The target was GTP cyclohydrolase 1 from Beijerinckia indica subsp. indica.

Target sequence: MDDVVKSLLQRTTSSLTKPAPARPSREEAEAAVEVLLRWTGDDPSREGLRDTPKRVVKAFEEFFSGYNADASDVLSRVFEEVHGYDNMVLVRDIPFSSHCEHHMVPFFGVAHIGYYPSEAGVIGLSKLARLVDIFAKRLQTQEALTAQIIGAIDEHLQPRGCAIMLEAEHMCMSMRGVQKHGTSTLTTQFTGVFKNDPAEQVRFFGMVRNPKS

Starting minibinder sequence: SRRLRMTRREVEALIDALEAQGFVVVGPDLDDGKALLVVTDPDGNDFLIKVARRDPDDPDDYDVDVFNDDGDEELVEAMAELVEELVEEALR

All structures and binding outcomes described here were predicted by computation, not measured.

## Step 1: G27F, K34E

The predicted affinity conferred by G27F and K34E roughly equalled that of the starting design, which remained the current lead. In binder strand 2, Gly27 had only grazed target Tyr85, whereas Phe27 packed against Tyr85, Val89 and Val122. Binder Leu36 lost its own contact with Tyr85, possibly offsetting this. Binder position 34 made no lasting contact either way.

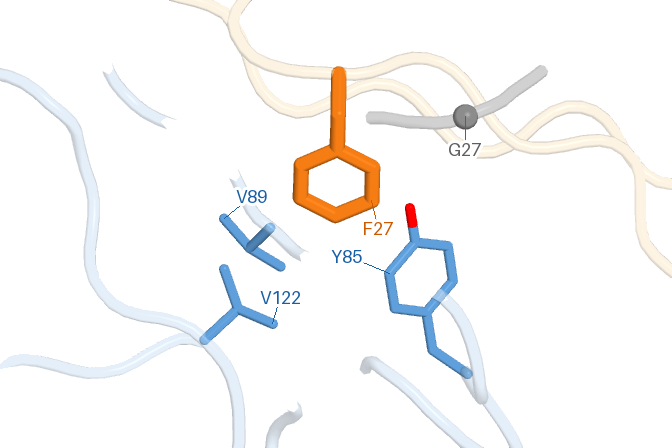
G27F near target Tyr85, Val89 and Val122, with the old binder overlaid on the new pose (old side chain gray, new orange, target residues blue). Here and below, any dashes link polar atoms that lie close in one sampled model; only those that persist from model to model count as bonds in the text.

## Step 2: V26E, T40S

The mutations were V26E and T40S, and the modelled hold on the target became tighter. Binder Val26 had rested against target Val89. Glu26 instead lay against target Val91 and Leu125 and formed a salt bridge with Arg92, plausibly suiting a nonpolar patch bordered by positive charge. Ser40, in binder strand 3, met Leu125 more closely than threonine had. Either could have contributed, and both were carried forward.

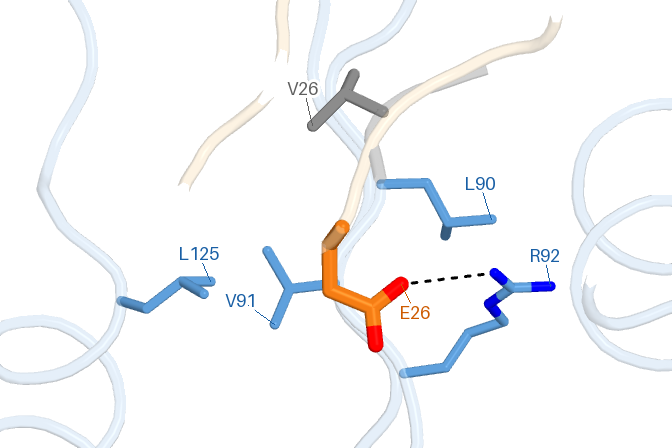
V26E near target Leu90, Val91, Arg92 and Leu125, with the old binder overlaid on the new pose.

## Step 3: E26V, D29N, A78E

Compared with the current lead, the binder carrying E26V, D29N and A78E showed essentially no change in predicted affinity. Restoring Val26 removed the salt bridge to target Arg92. Further along binder strand 2, Asn29 hydrogen-bonded to the backbone of target Gly84, Asp86 and Asn87, a loop that aspartate had not engaged, so gain and loss may have cancelled. Binder position 78 stayed off the interface. The mutations were not kept.

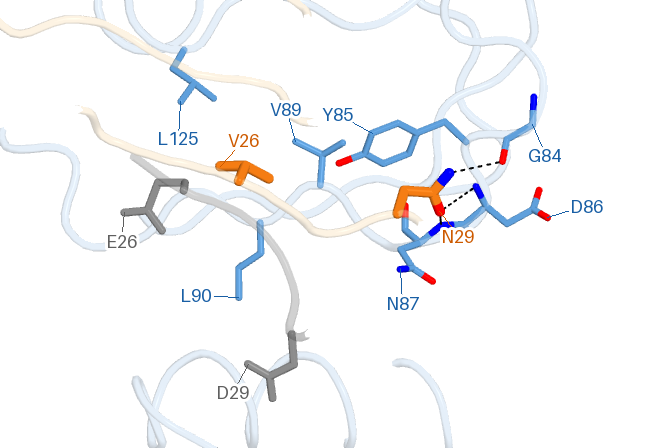
E26V and D29N near target Gly84 to Asn87, Val89 and Leu125.

## Step 4: F67R, N68L

The computed affinity with F67R and N68L fell far short of that of the current lead. In binder strand 5, Phe67 had packed against target Phe79 and Glu81. Arg67 retained Phe79 and bonded to the Glu80 backbone, perhaps a poor exchange for an aromatic ring. Binder position 68 still only brushed Phe79, while binder Glu26 lost target Val91 and Arg92. Both mutations were dropped.

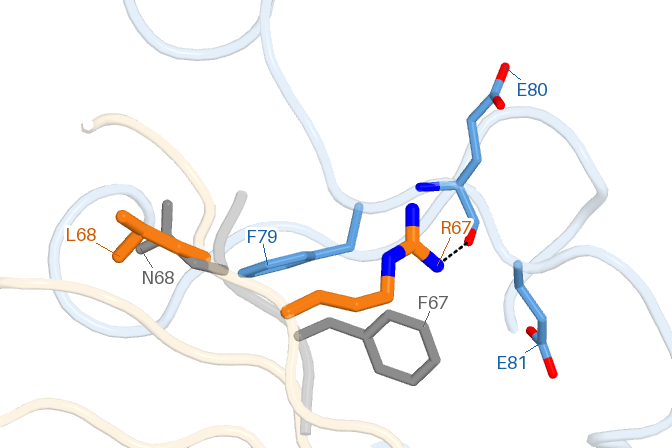
F67R and N68L near target Phe79, Glu80 and Glu81.

## Step 5: V39F, D70E

With V39F and D70E, the predicted grip on the target loosened. In a binder loop, the longer Glu70 formed salt bridges with target Arg77 and Lys127, where Asp70 had reached only Arg77. Binder Phe39 lost valine's marginal contact with target Leu125. The pose also shifted, separating binder Glu26 from target Val91 and Arg92, which may have outweighed the added charge pair. The current lead stood.

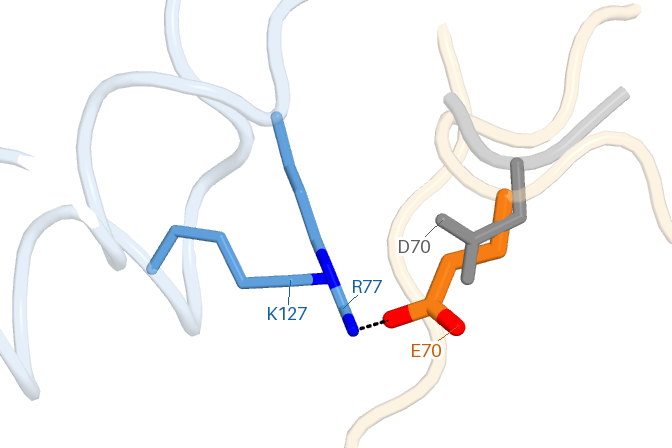
D70E near target Arg77 and Lys127.

## Step 6: D32Q, N68V

Relative to the current lead, the binder carrying D32Q and N68V showed a loss of predicted affinity. Local contacts did not explain it: binder loop position 32 remained unengaged, and position 68 still skimmed target Phe79. The cost may have arisen elsewhere, as binder Glu26 and Asp46 lost their salt bridges to target Arg92 and Lys127, respectively. Neither mutation was retained.

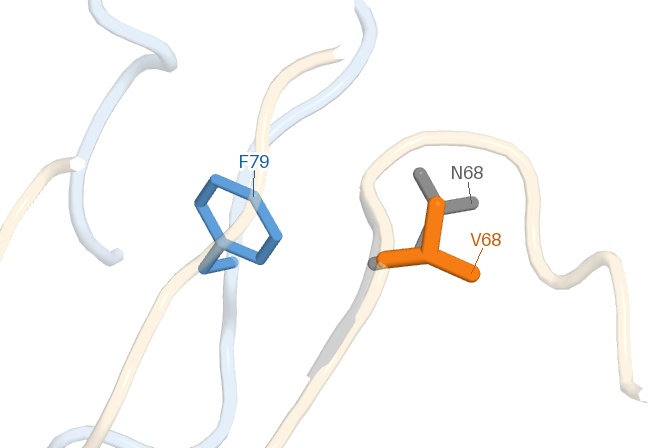
N68V near target Phe79.

## Step 7: K50N, D69W

The affinity expected from K50N and D69W trailed that of the current lead by a wide margin. Binder Lys50, in strand 4, had hydrogen-bonded to the backbone of target Glu81, while binder Asp69 had touched target Phe79 and paired with Lys127. The variant could not be placed reliably, so its contacts were unknown. Asparagine's shorter reach, or tryptophan's bulk and lack of charge, could have been responsible. Both were discarded.

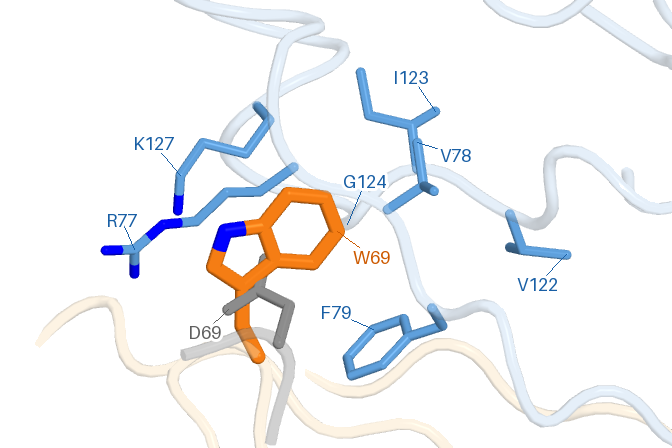
D69W near target Arg77 to Phe79, Val122 to Gly124, and Lys127.

## Step 8: P28V, V38L

The mutations were P28V and V38L, and the computed hold tightened. In binder strand 3, Val38 had contacted target Gly124 and Leu125. The longer Leu38 reached Phe79, Val122 and Leu125, probably filling this hydrophobic patch more fully. Binder Val28 made no persistent contact where proline had grazed target Tyr85, but neighbouring Asp29 now engaged target Tyr85 and Asn87. Their effects were not separated, and both mutations entered the current lead.

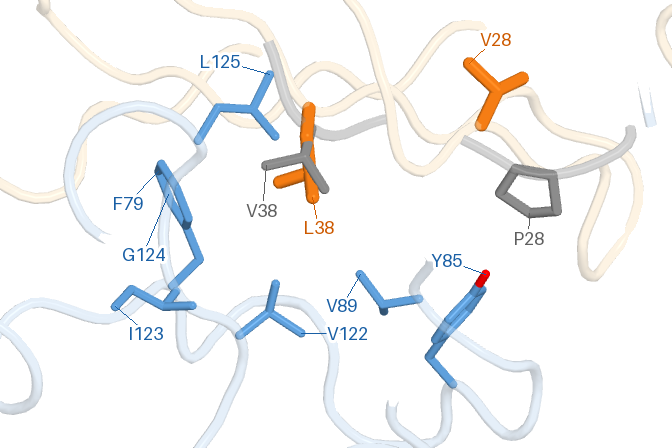
V38L and P28V near target Phe79, Tyr85, Val89, Val122 and Leu125.

## Step 9: E26V, L38V, N68H

Against the current lead, the binder carrying E26V, L38V and N68H showed a large loss of modelled affinity. No dependable pose emerged. The reversions removed the charge that had paired with target Arg92 and shortened the side chain that had reached target Phe79 and Val122. Both were plausible costs, although E26V had been tolerated in step 3 and binder His68 might also have interfered. All were set aside.

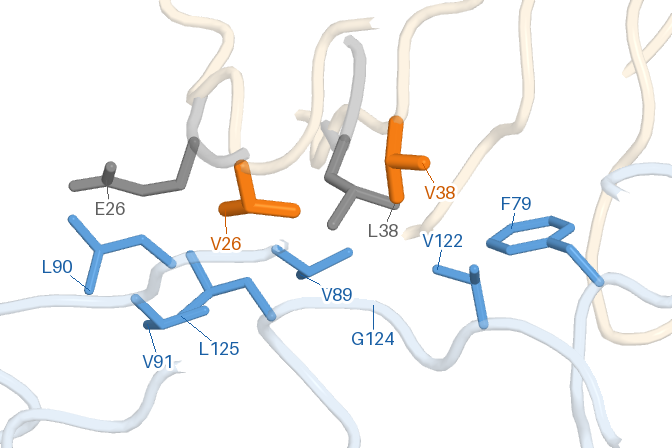
E26V and L38V near target Phe79, Val89 to Val91, Val122 and Leu125.

## Step 10: E19L, A20E, V25G

The predicted affinity conferred by E19L, A20E and V25G far exceeded that of the current lead. Binder positions 19 and 20, in helix 1, had no stable target contact before or after, and position 25 in strand 2 remained marginal. The benefit seemed indirect: the pose shifted, and binder loop residue Phe23 settled against target Asp93, Ile94 and Leu125, while binder Glu26 and Leu38 released Leu125. Glycine may have allowed this rearrangement, but it was not tested alone. All three were carried forward.

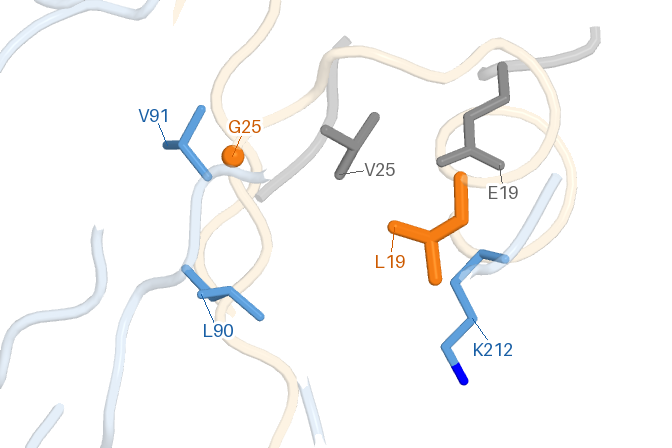
V25G and E19L with target Leu90, Val91 and Lys212, with the old binder overlaid on the new pose.

## Step 11: L19I, E74D

With L19I and E74D, the modelled hold became much looser. Neither of these helical binder positions engaged the target steadily in either form, yet binder Phe23 lost target Asp93, Ile94 and Leu125. Isoleucine and aspartate favor helices less than the residues they replaced, so a subtle change in the fold was one possible cause. The current lead was unchanged.

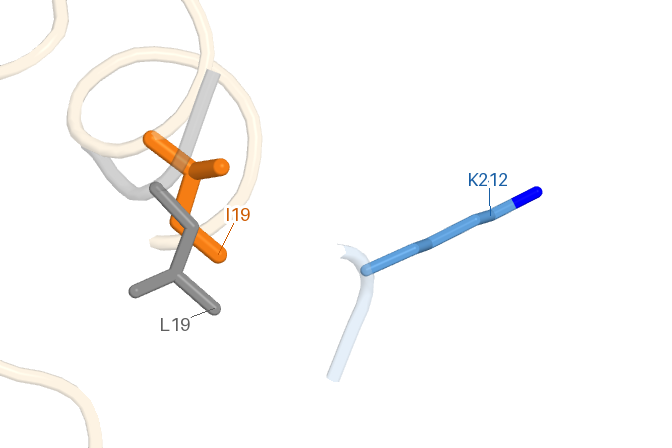
L19I with target Lys212.

## Step 12: V24A, G27W

Compared with the current lead, the binder carrying V24A and G27W showed a steep drop in predicted affinity. Binder Gly27 had made a backbone hydrogen bond to target Tyr85, whereas Trp27 found no steady partner. Binder Ala24, like valine, only brushed target Leu125, and binder Phe23 again lost its packing. Bulk at position 27 had been tolerated in step 1, so any crowding may have been specific to tryptophan or the newer pose. Neither mutation was kept.

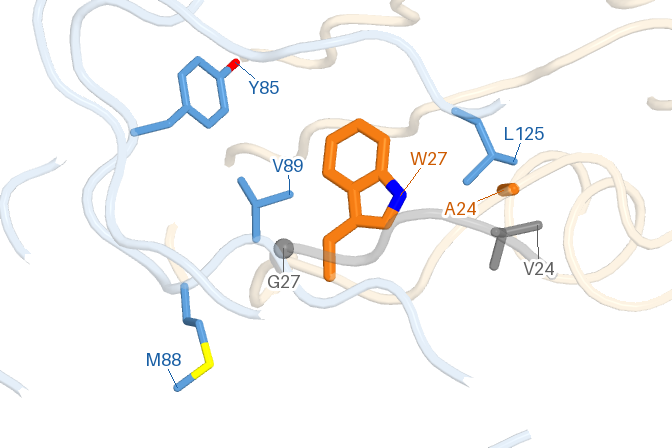
V24A and G27W with target Tyr85, Met88, Val89 and Leu125.

## Step 13: F23L, L36Y

The computed affinity with F23L and L36Y lagged far behind that of the current lead. Binder Leu23 scarcely reached target Leu125 and lost Asp93 and Ile94. In binder strand 3, Tyr36 preserved leucine's contacts with target Val82 and Tyr85 and added a hydrogen bond to the His83 backbone. The missing ring at position 23 seemed the likelier cause, though binder Lys34 also lost its salt bridge to target Asp86. Both mutations were dropped.

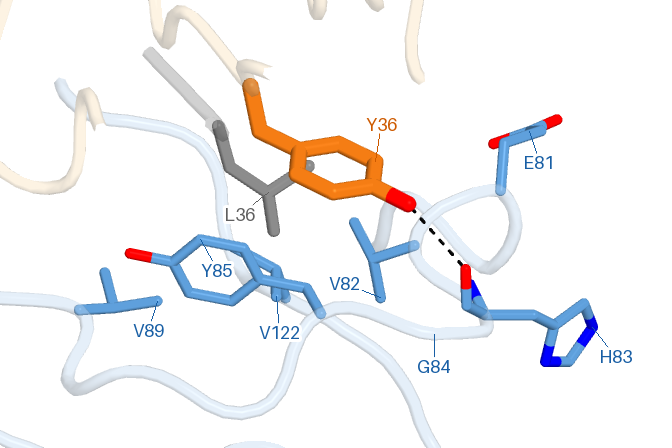
L36Y near target Glu81 to Tyr85, Val89 and Val122.

## Step 14: E26L, G27I, A35V

The mutations were E26L, G27I and A35V, and the predicted hold was far looser. Binder Leu26 lay against target Leu90 and Val91 but lacked glutamate's salt bridge to Arg92 and backbone pairing with Leu90. Binder Ile27 lost the backbone bond to target Tyr85, which position 35 still only grazed. The pose shifted and binder Phe23 disengaged, suggesting that its seating depended on strand 2. None was retained.

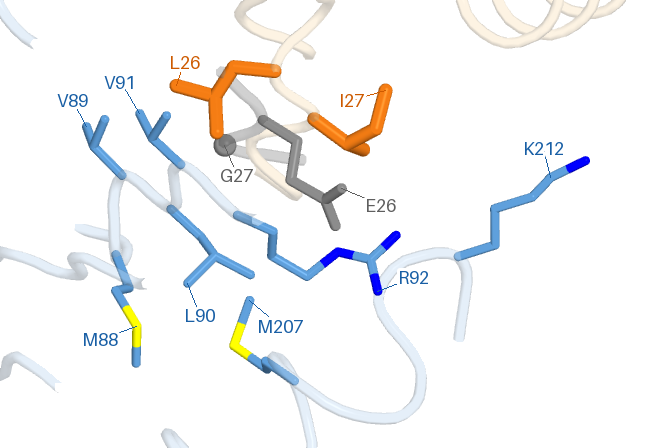
E26L and G27I with target Met88 to Arg92, Met207 and Lys212.

## Final design

The best design came from step 10 and was predicted to bind far better than the start, with a confidently modelled interface. It carried E19L, A20E, V25G, V26E, P28V, V38L and T40S.

Final sequence: SRRLRMTRREVEALIDALLEQGFVGEGVDLDDGKALLLVSDPDGNDFLIKVARRDPDDPDDYDVDVFNDDGDEELVEAMAELVEELVEEALR

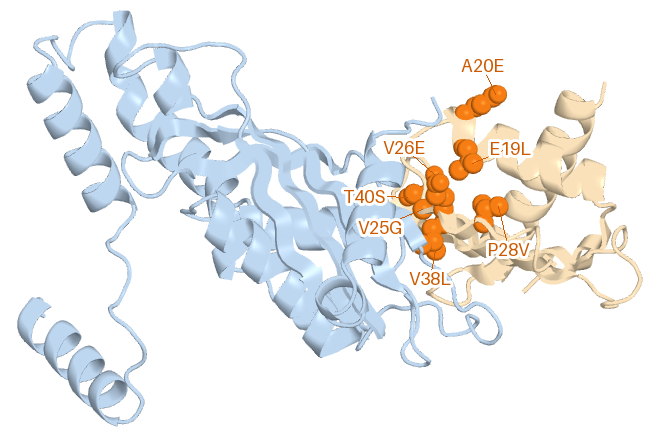
The final complex, with the target pale blue, the binder pale orange and side chains differing from the start as orange spheres.

The predictions favored nonpolar side chains on the target's hydrophobic patches: an aromatic ring at binder position 23 against target Ile94 and Leu125, leucine at 36 against Val82 and Tyr85, and binder Leu38, Leu48 and Phe67 around target Phe79. They also favored acidic residues facing the target's basic ones, with binder Glu26 at Arg92, Asp46 and Asp69 at Lys127, and Asp70 at Arg77. Binder Asp46 and Lys50 bonded to the target backbone, while strand 2, with glycines at 25 and 27, made backbone bonds to target Leu90 and Tyr85.

Changes to avoid, though tested only in combination, included replacing binder Phe23, Phe67, Asn68 or the Lys50 and Asp69 pair, and enlarging Gly27 in the final pose. Even conservative helix mutations were disfavored when Phe23 lost its place on the target.